# Side-chain changes in a minibinder against a cyclic nucleotide-binding domain-containing protein

The target was a cyclic nucleotide-binding domain-containing protein.

Target sequence: MDLLEIFSDSEDLVDFPAGSVIITEGQEGDLMYVVMDGEAVISLKEKELATAGPGEIIGEMALINSEIRSATVTARTDCTLAQIDQKSFESLLRYVPDFSMHVMNVLANRLQTAYDLIE

Starting minibinder sequence: HSLKELMRALAEILLRLYGIEPKYDDPLDQLEYVVDQVSEPPERFGEEQIKVGDRLLSILRKVIAKLRAQQ

Modelled complex:
């Protein structure tokens, strides 16, 4: 089950018009998002690092590590996002195995990529 | 995201999912400790989630071993 199915009935949807900033690097953050529609760009110091489309997550690191935002996220198109606060994040990890599986896969893939780039 | 940030995040997720108490401040020490402490899958994991968790742990052990060899 992908995140689009998990969050299809979410009441915490928010819209960001194209060009608007969703997350600003260097700020504290207590929300993460699932992209339900549209495309967002992840950047750091104005350098594009990645994109996030439907079913993908953004902003999760601040919730996991309780740290400041490590990247800027900007709507490339009009975006509809499901909002997830700290309490909902902890509940999803505990009670929704497909959510925790997705988060583990995302982090493991990023670790593998980062590790491959060392050499 | 830096390698240290990713290791800290993975350790934190595993701590929460497998009910392990944190022990170390250093991300690599913590991740290695947590990976070593995992014994039983979370009760709510089905067969697919267990397979993903086992593959994740296998990947993590390989990455940890390689990083330790570089130190």
């Amino acid at each position: 089950m992908d995140l689009l199915e998990i969050f299809s009935d979410s009441e915490d949807l928010v819209d960001f018009p194209a060009g608007s900033v969703i997350i600003t690097e260097g700020q504290e953050g207590d929300l993460m998002y699932v992209v339900m529609d549209g495309e967002a760009v992840i950047s750091l110091k104005e350098k594009e690092l990645a994109t996030a489309g439907p079913g993908e997550i953004i902003g999760e690191m601040a919730l996991i590590n309780s740290e400041i935002r490590s990247a800027t996220v900007t709507a490339r198109t009009d975006c509809t996002l499901a909002q997830i606060d700290q309490k909902s994040f902890e509940s999803l990890l505990r009670y929704v195995p497909d959510f925790s599986m997705h988060v583990m896969n995302v982090l493991a893939n990023r670790l593998q990529t980062a590790y491959d780039l060392i050499e | 995201h830096s390698l240290k940030e990713l290791m800290r995040a993975l350790a934190e997720i595993l701590l929460r999912l497998y009910g392990i108490e944190p022990k170390y401040d250093d991300p690599l020490d913590q991740l290695e400790y947590v990976v070593d402490q995992v014994s039983e899958p979370p009760e709510r994991f089905g067969e697919e989630q267990i397979k993903v968790g086992d593959r994740l742990l296998s990947i993590l052990r390989k990455v940890i071993a390689k990083l330790r060899a570089q130190q």

All structures and outcomes described here were computational predictions, and none was measured in an assay.

## H1M/E5S/R44F

In the starting binder, N-terminal H1 touched target M61 and hydrogen-bonded to S70. E5, in helix 1, made a backbone hydrogen bond with target N65 near E67, and loop residue R44 rested on target Y95. The starting design was predicted to remain the better binder. M1 lacked the bond to target S70 and F44 lay on target P97, but no single change could be blamed.

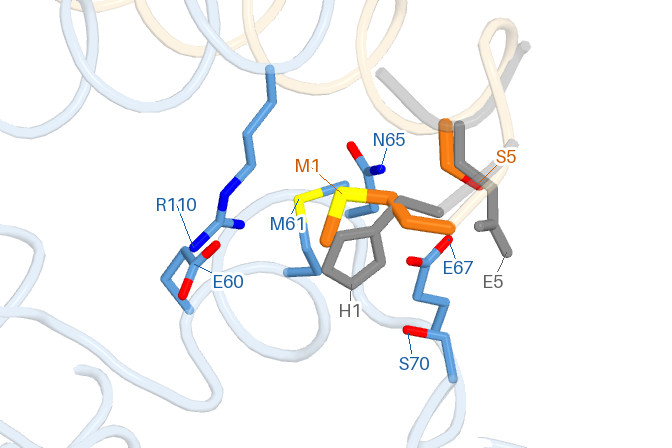
H1M and E5S near target M61, N65, E67 and S70, with old side chains gray, new ones orange and target residues blue. In every panel, a dashed line is a polar contact in that particular model; the text follows the consensus of the predictions, so the two can differ.

## A9G/R16K

In helix 1, A9 sat against target M61 and I64, while R16 only grazed the target around F89. Incorporating A9G/R16K reduced predicted affinity. K16 formed a salt bridge with target E90, but G9 hardly reached the surface, and binder H1, R8 and E12 lost packing. Glycine may have removed a useful methyl group and loosened the helix.

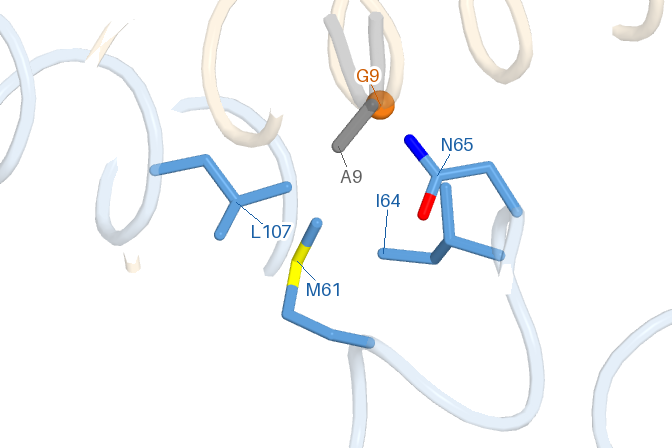
A9G beside target M61, I64, N65 and L107.

## K66M

Binder K66, late in helix 3, lay against target Y115. In the K66M mutant, predicted recognition was far poorer than in the starting design. The binder could not be placed reliably, so the contacts offered no explanation.

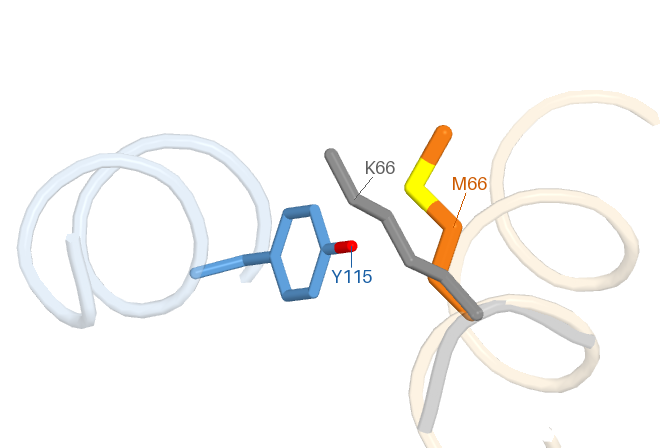
K66M near target Y115, with the mutant laid onto the earlier design's pose.

## L56M/V63I

In helix 3, L56 contacted target M104 and A108, and V63 contacted target L111 and Y115. The mutant roughly matched the starting design in predicted binding and was not kept. M56 met target M104 and N105, and I63 met target L111 and Q112, suggesting an exchange of comparable contacts.

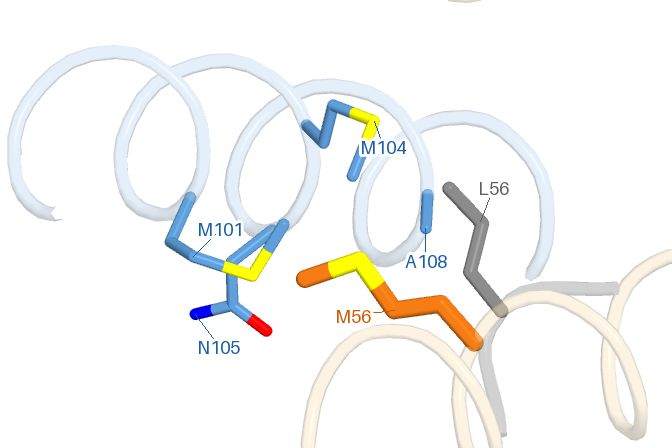
L56M among target M101, M104, N105 and A108.

## V52A

Binder V52, in helix 3, pressed against target M101. Incorporating V52A boosted predicted affinity, and this mutant became the working design. A52 scarcely reached target M101, which now met binder F45, while binder L3 traded target L111 for A114. The smaller side chain may have let the binder settle more comfortably.

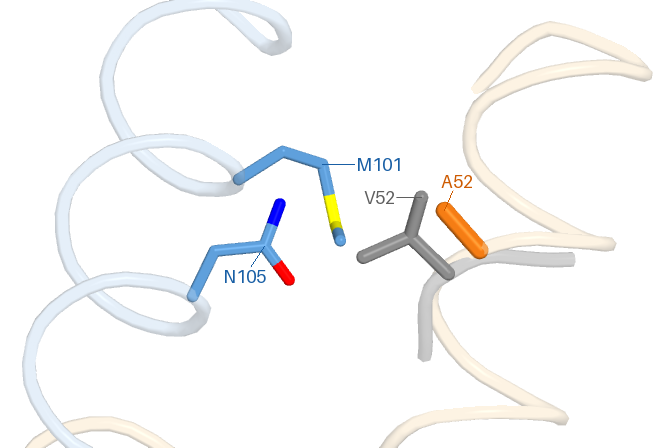
V52A beside target M101 and N105.

## I13N

Binder I13, in helix 1, occupied a hydrophobic patch formed by target I64, F89, L93, V103 and M104. Modelled recognition was far poorer in the I13N mutant than in the working design. The binder shifted, leaving N13 against target L107. Burying a polar amide among these nonpolar side chains was probably costly.

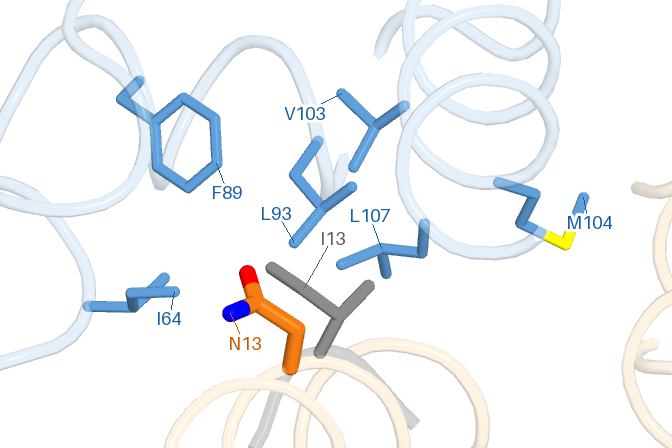
I13N among target I64, F89, L93, V103, M104 and L107.

## L3F

Binder L3, early in helix 1, touched target A114, Y115 and I118. Set against L3F, the working design was predicted to be the better binder. F3 reached target L111 instead of Y115, and binder M7, L10 and I13 each lost a contact. The bulky ring may have displaced its neighbours.

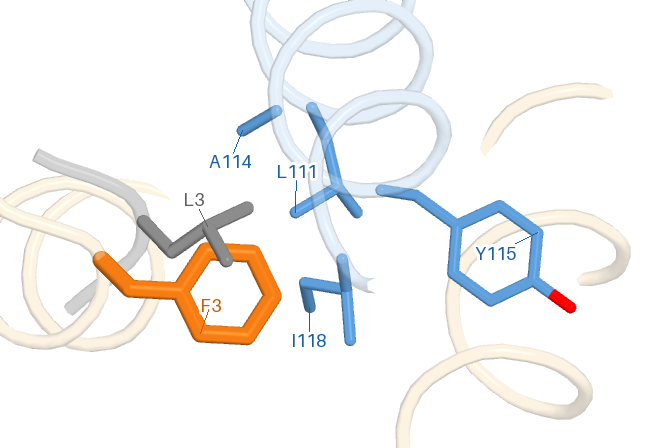
L3F beside target L111, A114, Y115 and I118.

## L6I/L56Y/K66I

L6, in helix 1, lay on target R110 and L111. In helix 3, L56 touched target M104 and A108, and K66 touched target Y115. Together the changes greatly reduced predicted affinity. The binder adopted a different pose, with I6 near target M101, Y56 on target R110 and L111, and I66 on target E90 and L93. The original arrangement may not have accommodated this combination.

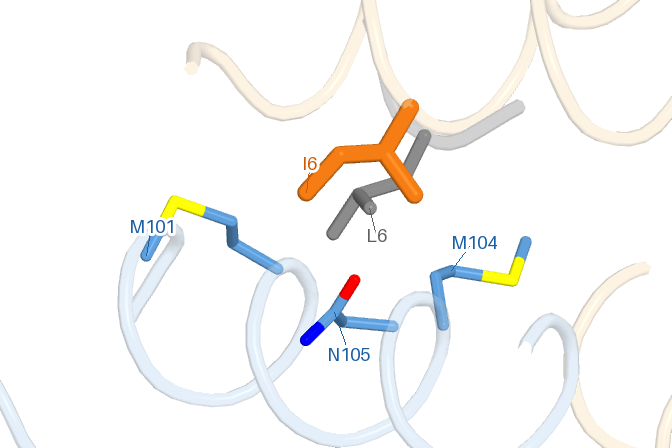
L6I near target M101, M104 and N105, with the old binder laid onto the new pose.

## R16E/R44K/F45K

Binder R16 hydrogen-bonded to the backbone of target I64. In the binder's loop, R44 touched target Y95, and F45 covered target P97 and M101. Predicted recognition in this mutant fell far below that of the working design. E16 formed a salt bridge with target R94, but neither lysine held a stable contact. Loss of the loop's aromatic packing was a plausible cause.

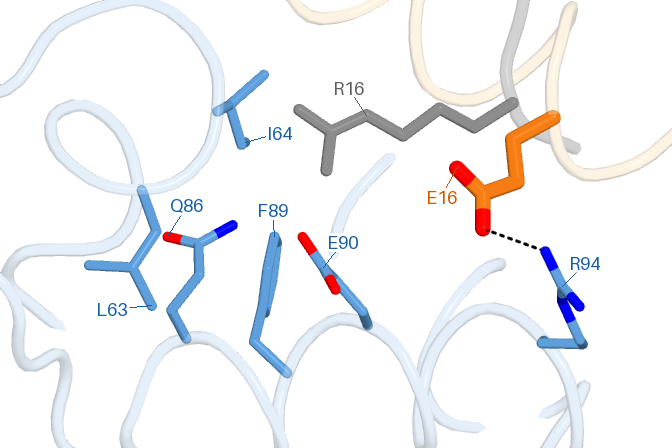
R16E near target I64, E90 and R94.

## Q49A

Binder Q49, in helix 3, lay against target P97 and M101 and hydrogen-bonded to D98. The working design was expected to bind better than the Q49A mutant. A49 retained only target P97, and the neighbouring loop's contacts changed. Glutamine's reach and its hydrogen-bonding amide probably both contributed.

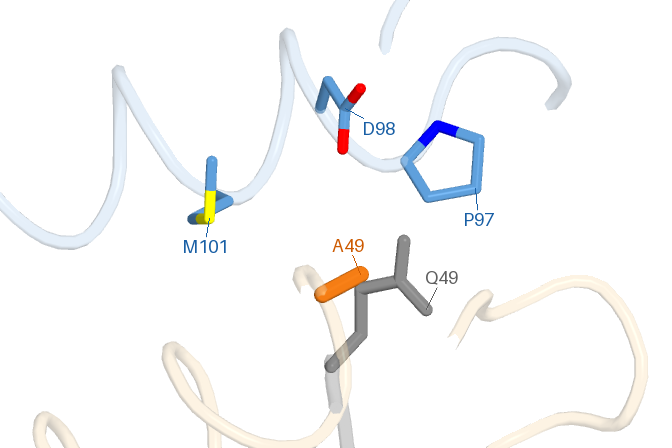
Q49A beside target P97, D98 and M101.

## R44N/L56I

Binder R44 rested on target Y95, and binder L56 on target M104 and A108. Incorporating R44N/L56I raised predicted affinity, and both changes were carried forward. N44 hydrogen-bonded to the backbone of target R94 and touched P97, while I56 met target M104 and N105. The short amide may have anchored the loop, although its effect was not isolated.

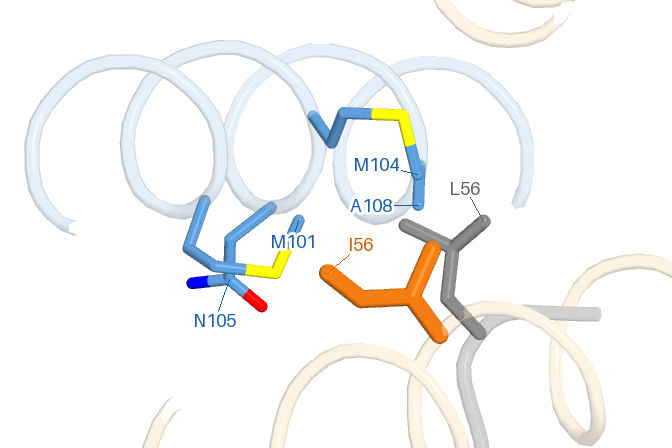
L56I among target M101, M104, N105 and A108.

## E5S

Binder E5 made a backbone hydrogen bond with target N65. In the E5S mutant, predicted recognition improved over the working design, and serine was kept. The contacts were unchanged and did not explain the gain, though serine may have relieved repulsion from target E67, which lay near the glutamate in the starting model. The same change had been part of the unfavorable H1M/E5S/R44F, where its partners may have masked a benefit.

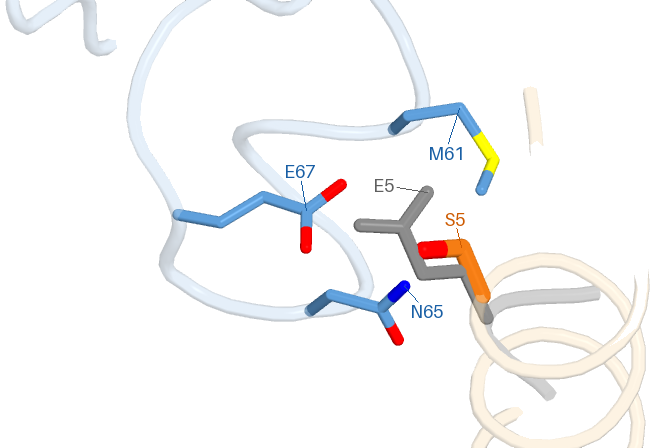
E5S near target M61, N65 and E67.

## A9L/L10F/F45Y

Binder A9 touched target M61 and I64, its neighbour L10 touched target M104, L107, A108 and L111, and binder F45 covered target P97 and M101. The working design was predicted to remain much the better binder. Y45 preserved the ring's contacts, but L9 moved to target E60, L63 and L107, F10 lost target L111, and binder S5 lost its bond to target N65. Added bulk probably kept helix 1 from seating properly.

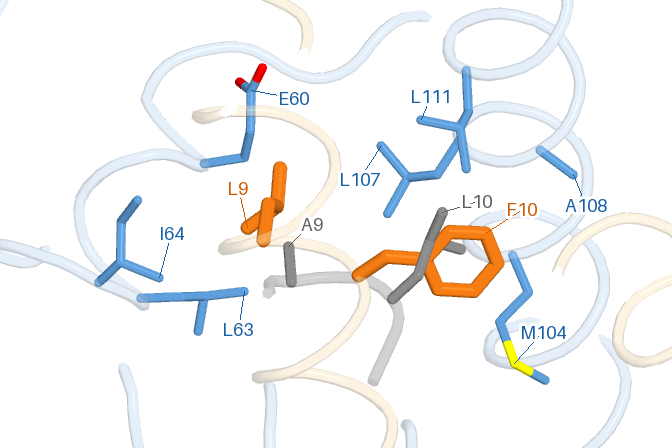
A9L and L10F near target E60, L63, I64, M104, L107 and L111.

## L10A/L17I/I56L

Binder L10 lay on target M104, L107, A108 and L111. L17, further along helix 1, touched target S100, and binder I56 touched target M104 and N105. The three changes boosted predicted affinity and entered the working design, restoring leucine at position 56.

A10 only brushed the surface, whereas I17 reached target L93, S100 and M104, and L56 covered target M104, L107 and A108. Binder S5 gained hydrogen bonds to target N65 and E67, and binder A9 reached target L107. Less bulk at position 10 may have let helix 1 sit closer, but the gain could be credited only to the combination.

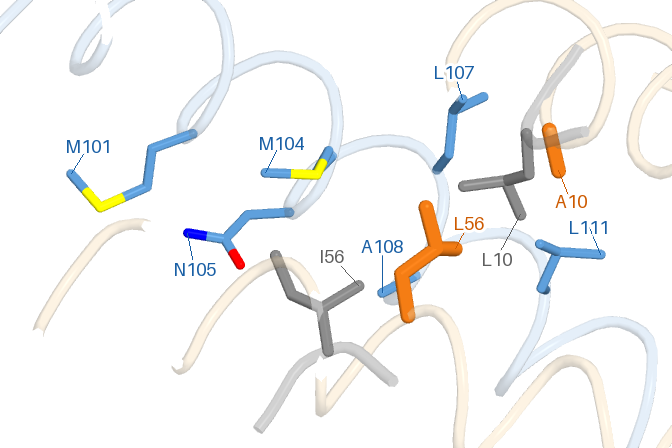
I56L and L10A around target M104, N105, L107, A108 and L111.

## E12N/I13L/I59V

In helix 1, E12 grazed target I64 and N65, and I13 contacted target I64, F89, L93, V103 and L107. I59, in helix 3, touched target A108, L111, Q112 and Y115. Predicted recognition was about equal to that of the working design, which was retained. N12 hydrogen-bonded to target N65 and the backbone of I64. L13 exchanged target I64 and F89 for M104, and V59 lost target A108 and Y115. New polar contacts may have offset lost packing.

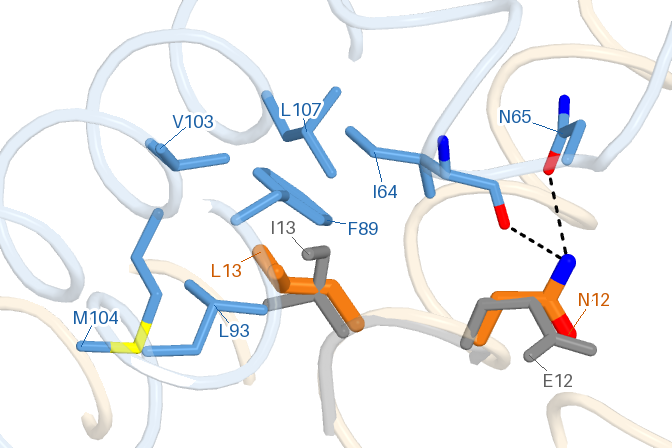
I13L and E12N near target I64, N65, F89, L93 and M104.

## I13L/Q49E/I59V

Binder I13 filled the patch around target F89, binder I59 reached from target A108 to Y115, and binder Q49 hydrogen-bonded to target D98. The working design was computed to be the better binder. L13 and V59 packed as in the preceding mutant, while E49 replaced the hydrogen bond with a negative charge beside target D98. Repulsion was a likely contributor, although this mutant also lacked the bonds made by binder N12.

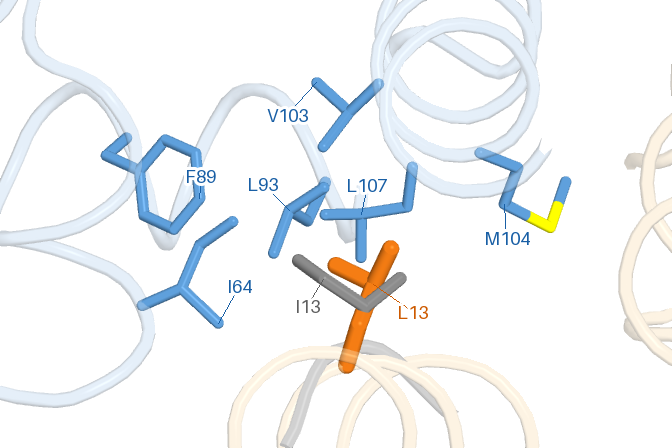
I13L among target I64, F89, L93, V103, M104 and L107.

## Q70I

Binder Q70, at the end of helix 3, made glancing contact with target I118 and E119. Incorporating Q70I left predicted affinity essentially unaltered, and the change was not kept. I70 merely brushed target I118, probably too peripherally for its hydrophobicity to matter.

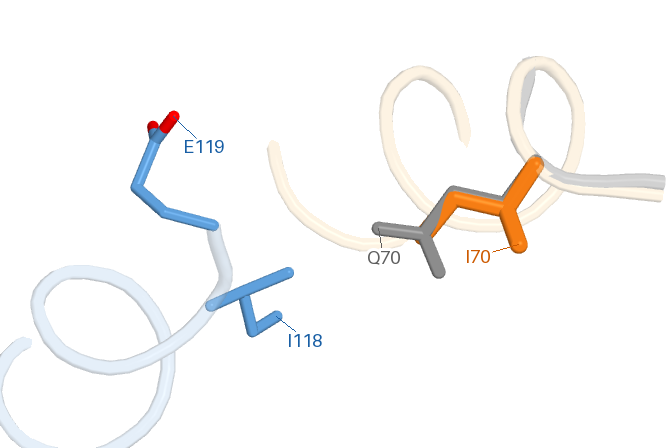
Q70I near target I118 and E119.

## L6Y

Binder L6 lay against target R110 and L111. In the L6Y mutant, modelled recognition was on a par with the working design, so leucine stayed. Y6 kept both contacts and added target M61, while binder S5 lost its bond to target E67. The site seemed to have room for a ring without a net benefit from it.

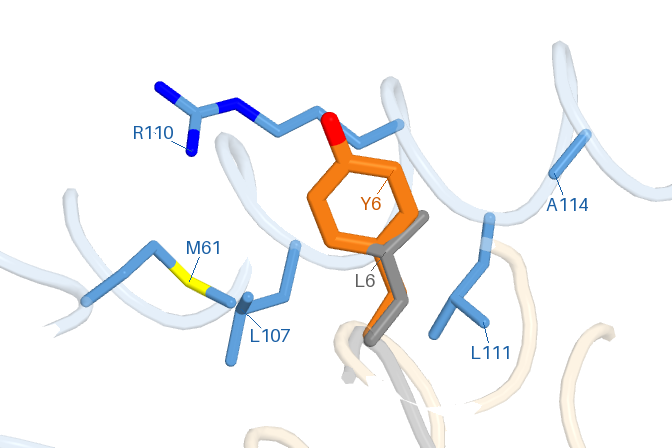
L6Y beside target M61, R110 and L111.

## A9I/I13L

Binder A9 fitted against target M61, I64 and L107 and made a backbone hydrogen bond with N65, while binder I13 filled the adjoining hydrophobic patch. The working design was predicted to outperform this mutant by a wide margin. I9 kept its packing partners, but binder positions 5 and 9 lost their hydrogen bonds to the target. Since I13L had been tolerated in one earlier combination, the likelier cause was the branched side chain at position 9 wedging the helix away from target N65.

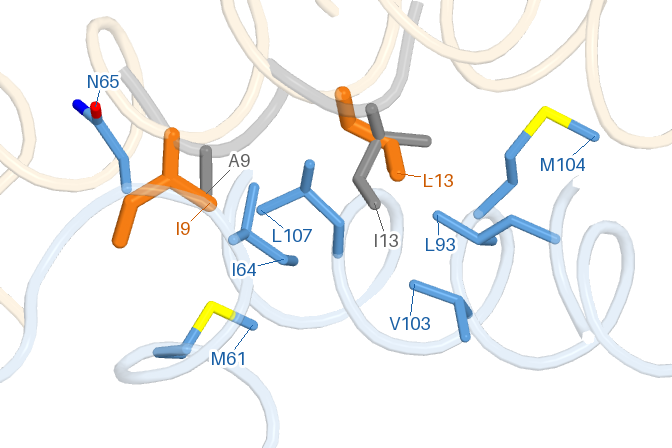
I13L and A9I near target M61, I64, N65, L93 and L107.

## The best design and what the predictions favored

The best design emerged from L10A/L17I/I56L. It differed from the start by E5S/L10A/L17I/R44N/V52A and was predicted to bind far better, with a confidently modelled interface.

Final sequence: HSLKSLMRAAAEILLRIYGIEPKYDDPLDQLEYVVDQVSEPPENFGEEQIKAGDRLLSILRKVIAKLRAQQ

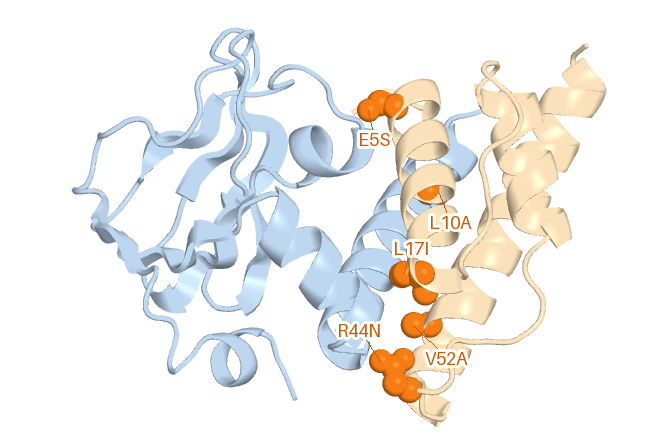
The final complex, with the target pale blue, the binder pale orange and side chains that differ from the start as orange spheres.

The predictions favored a binder that laid helices 1 and 3 across the target's largely hydrophobic helical surface. Binder L6, I13, I17, L56 and I59 supplied nonpolar packing against target I64, F89, L93, M104, L107 and L111. The aromatic ring of binder F45 covered target P97, and lysine was preferred to methionine at position 66, beside target Y115.

Small side chains were favored between these contacts, with alanine at binder positions 9 and 52 and, in combination with other changes, at 10. Neutral polar groups suited the edges: S5 beside target N65 and E67, N44 at the backbone of target R94, and Q49 beside target D98.

The predictions argued against asparagine at binder position 13, phenylalanine at 3 and truncation of Q49. On the less direct evidence of combined changes, they also disfavored glycine or bulky residues at 9, lysines at 44 and 45, and a negative charge facing target D98.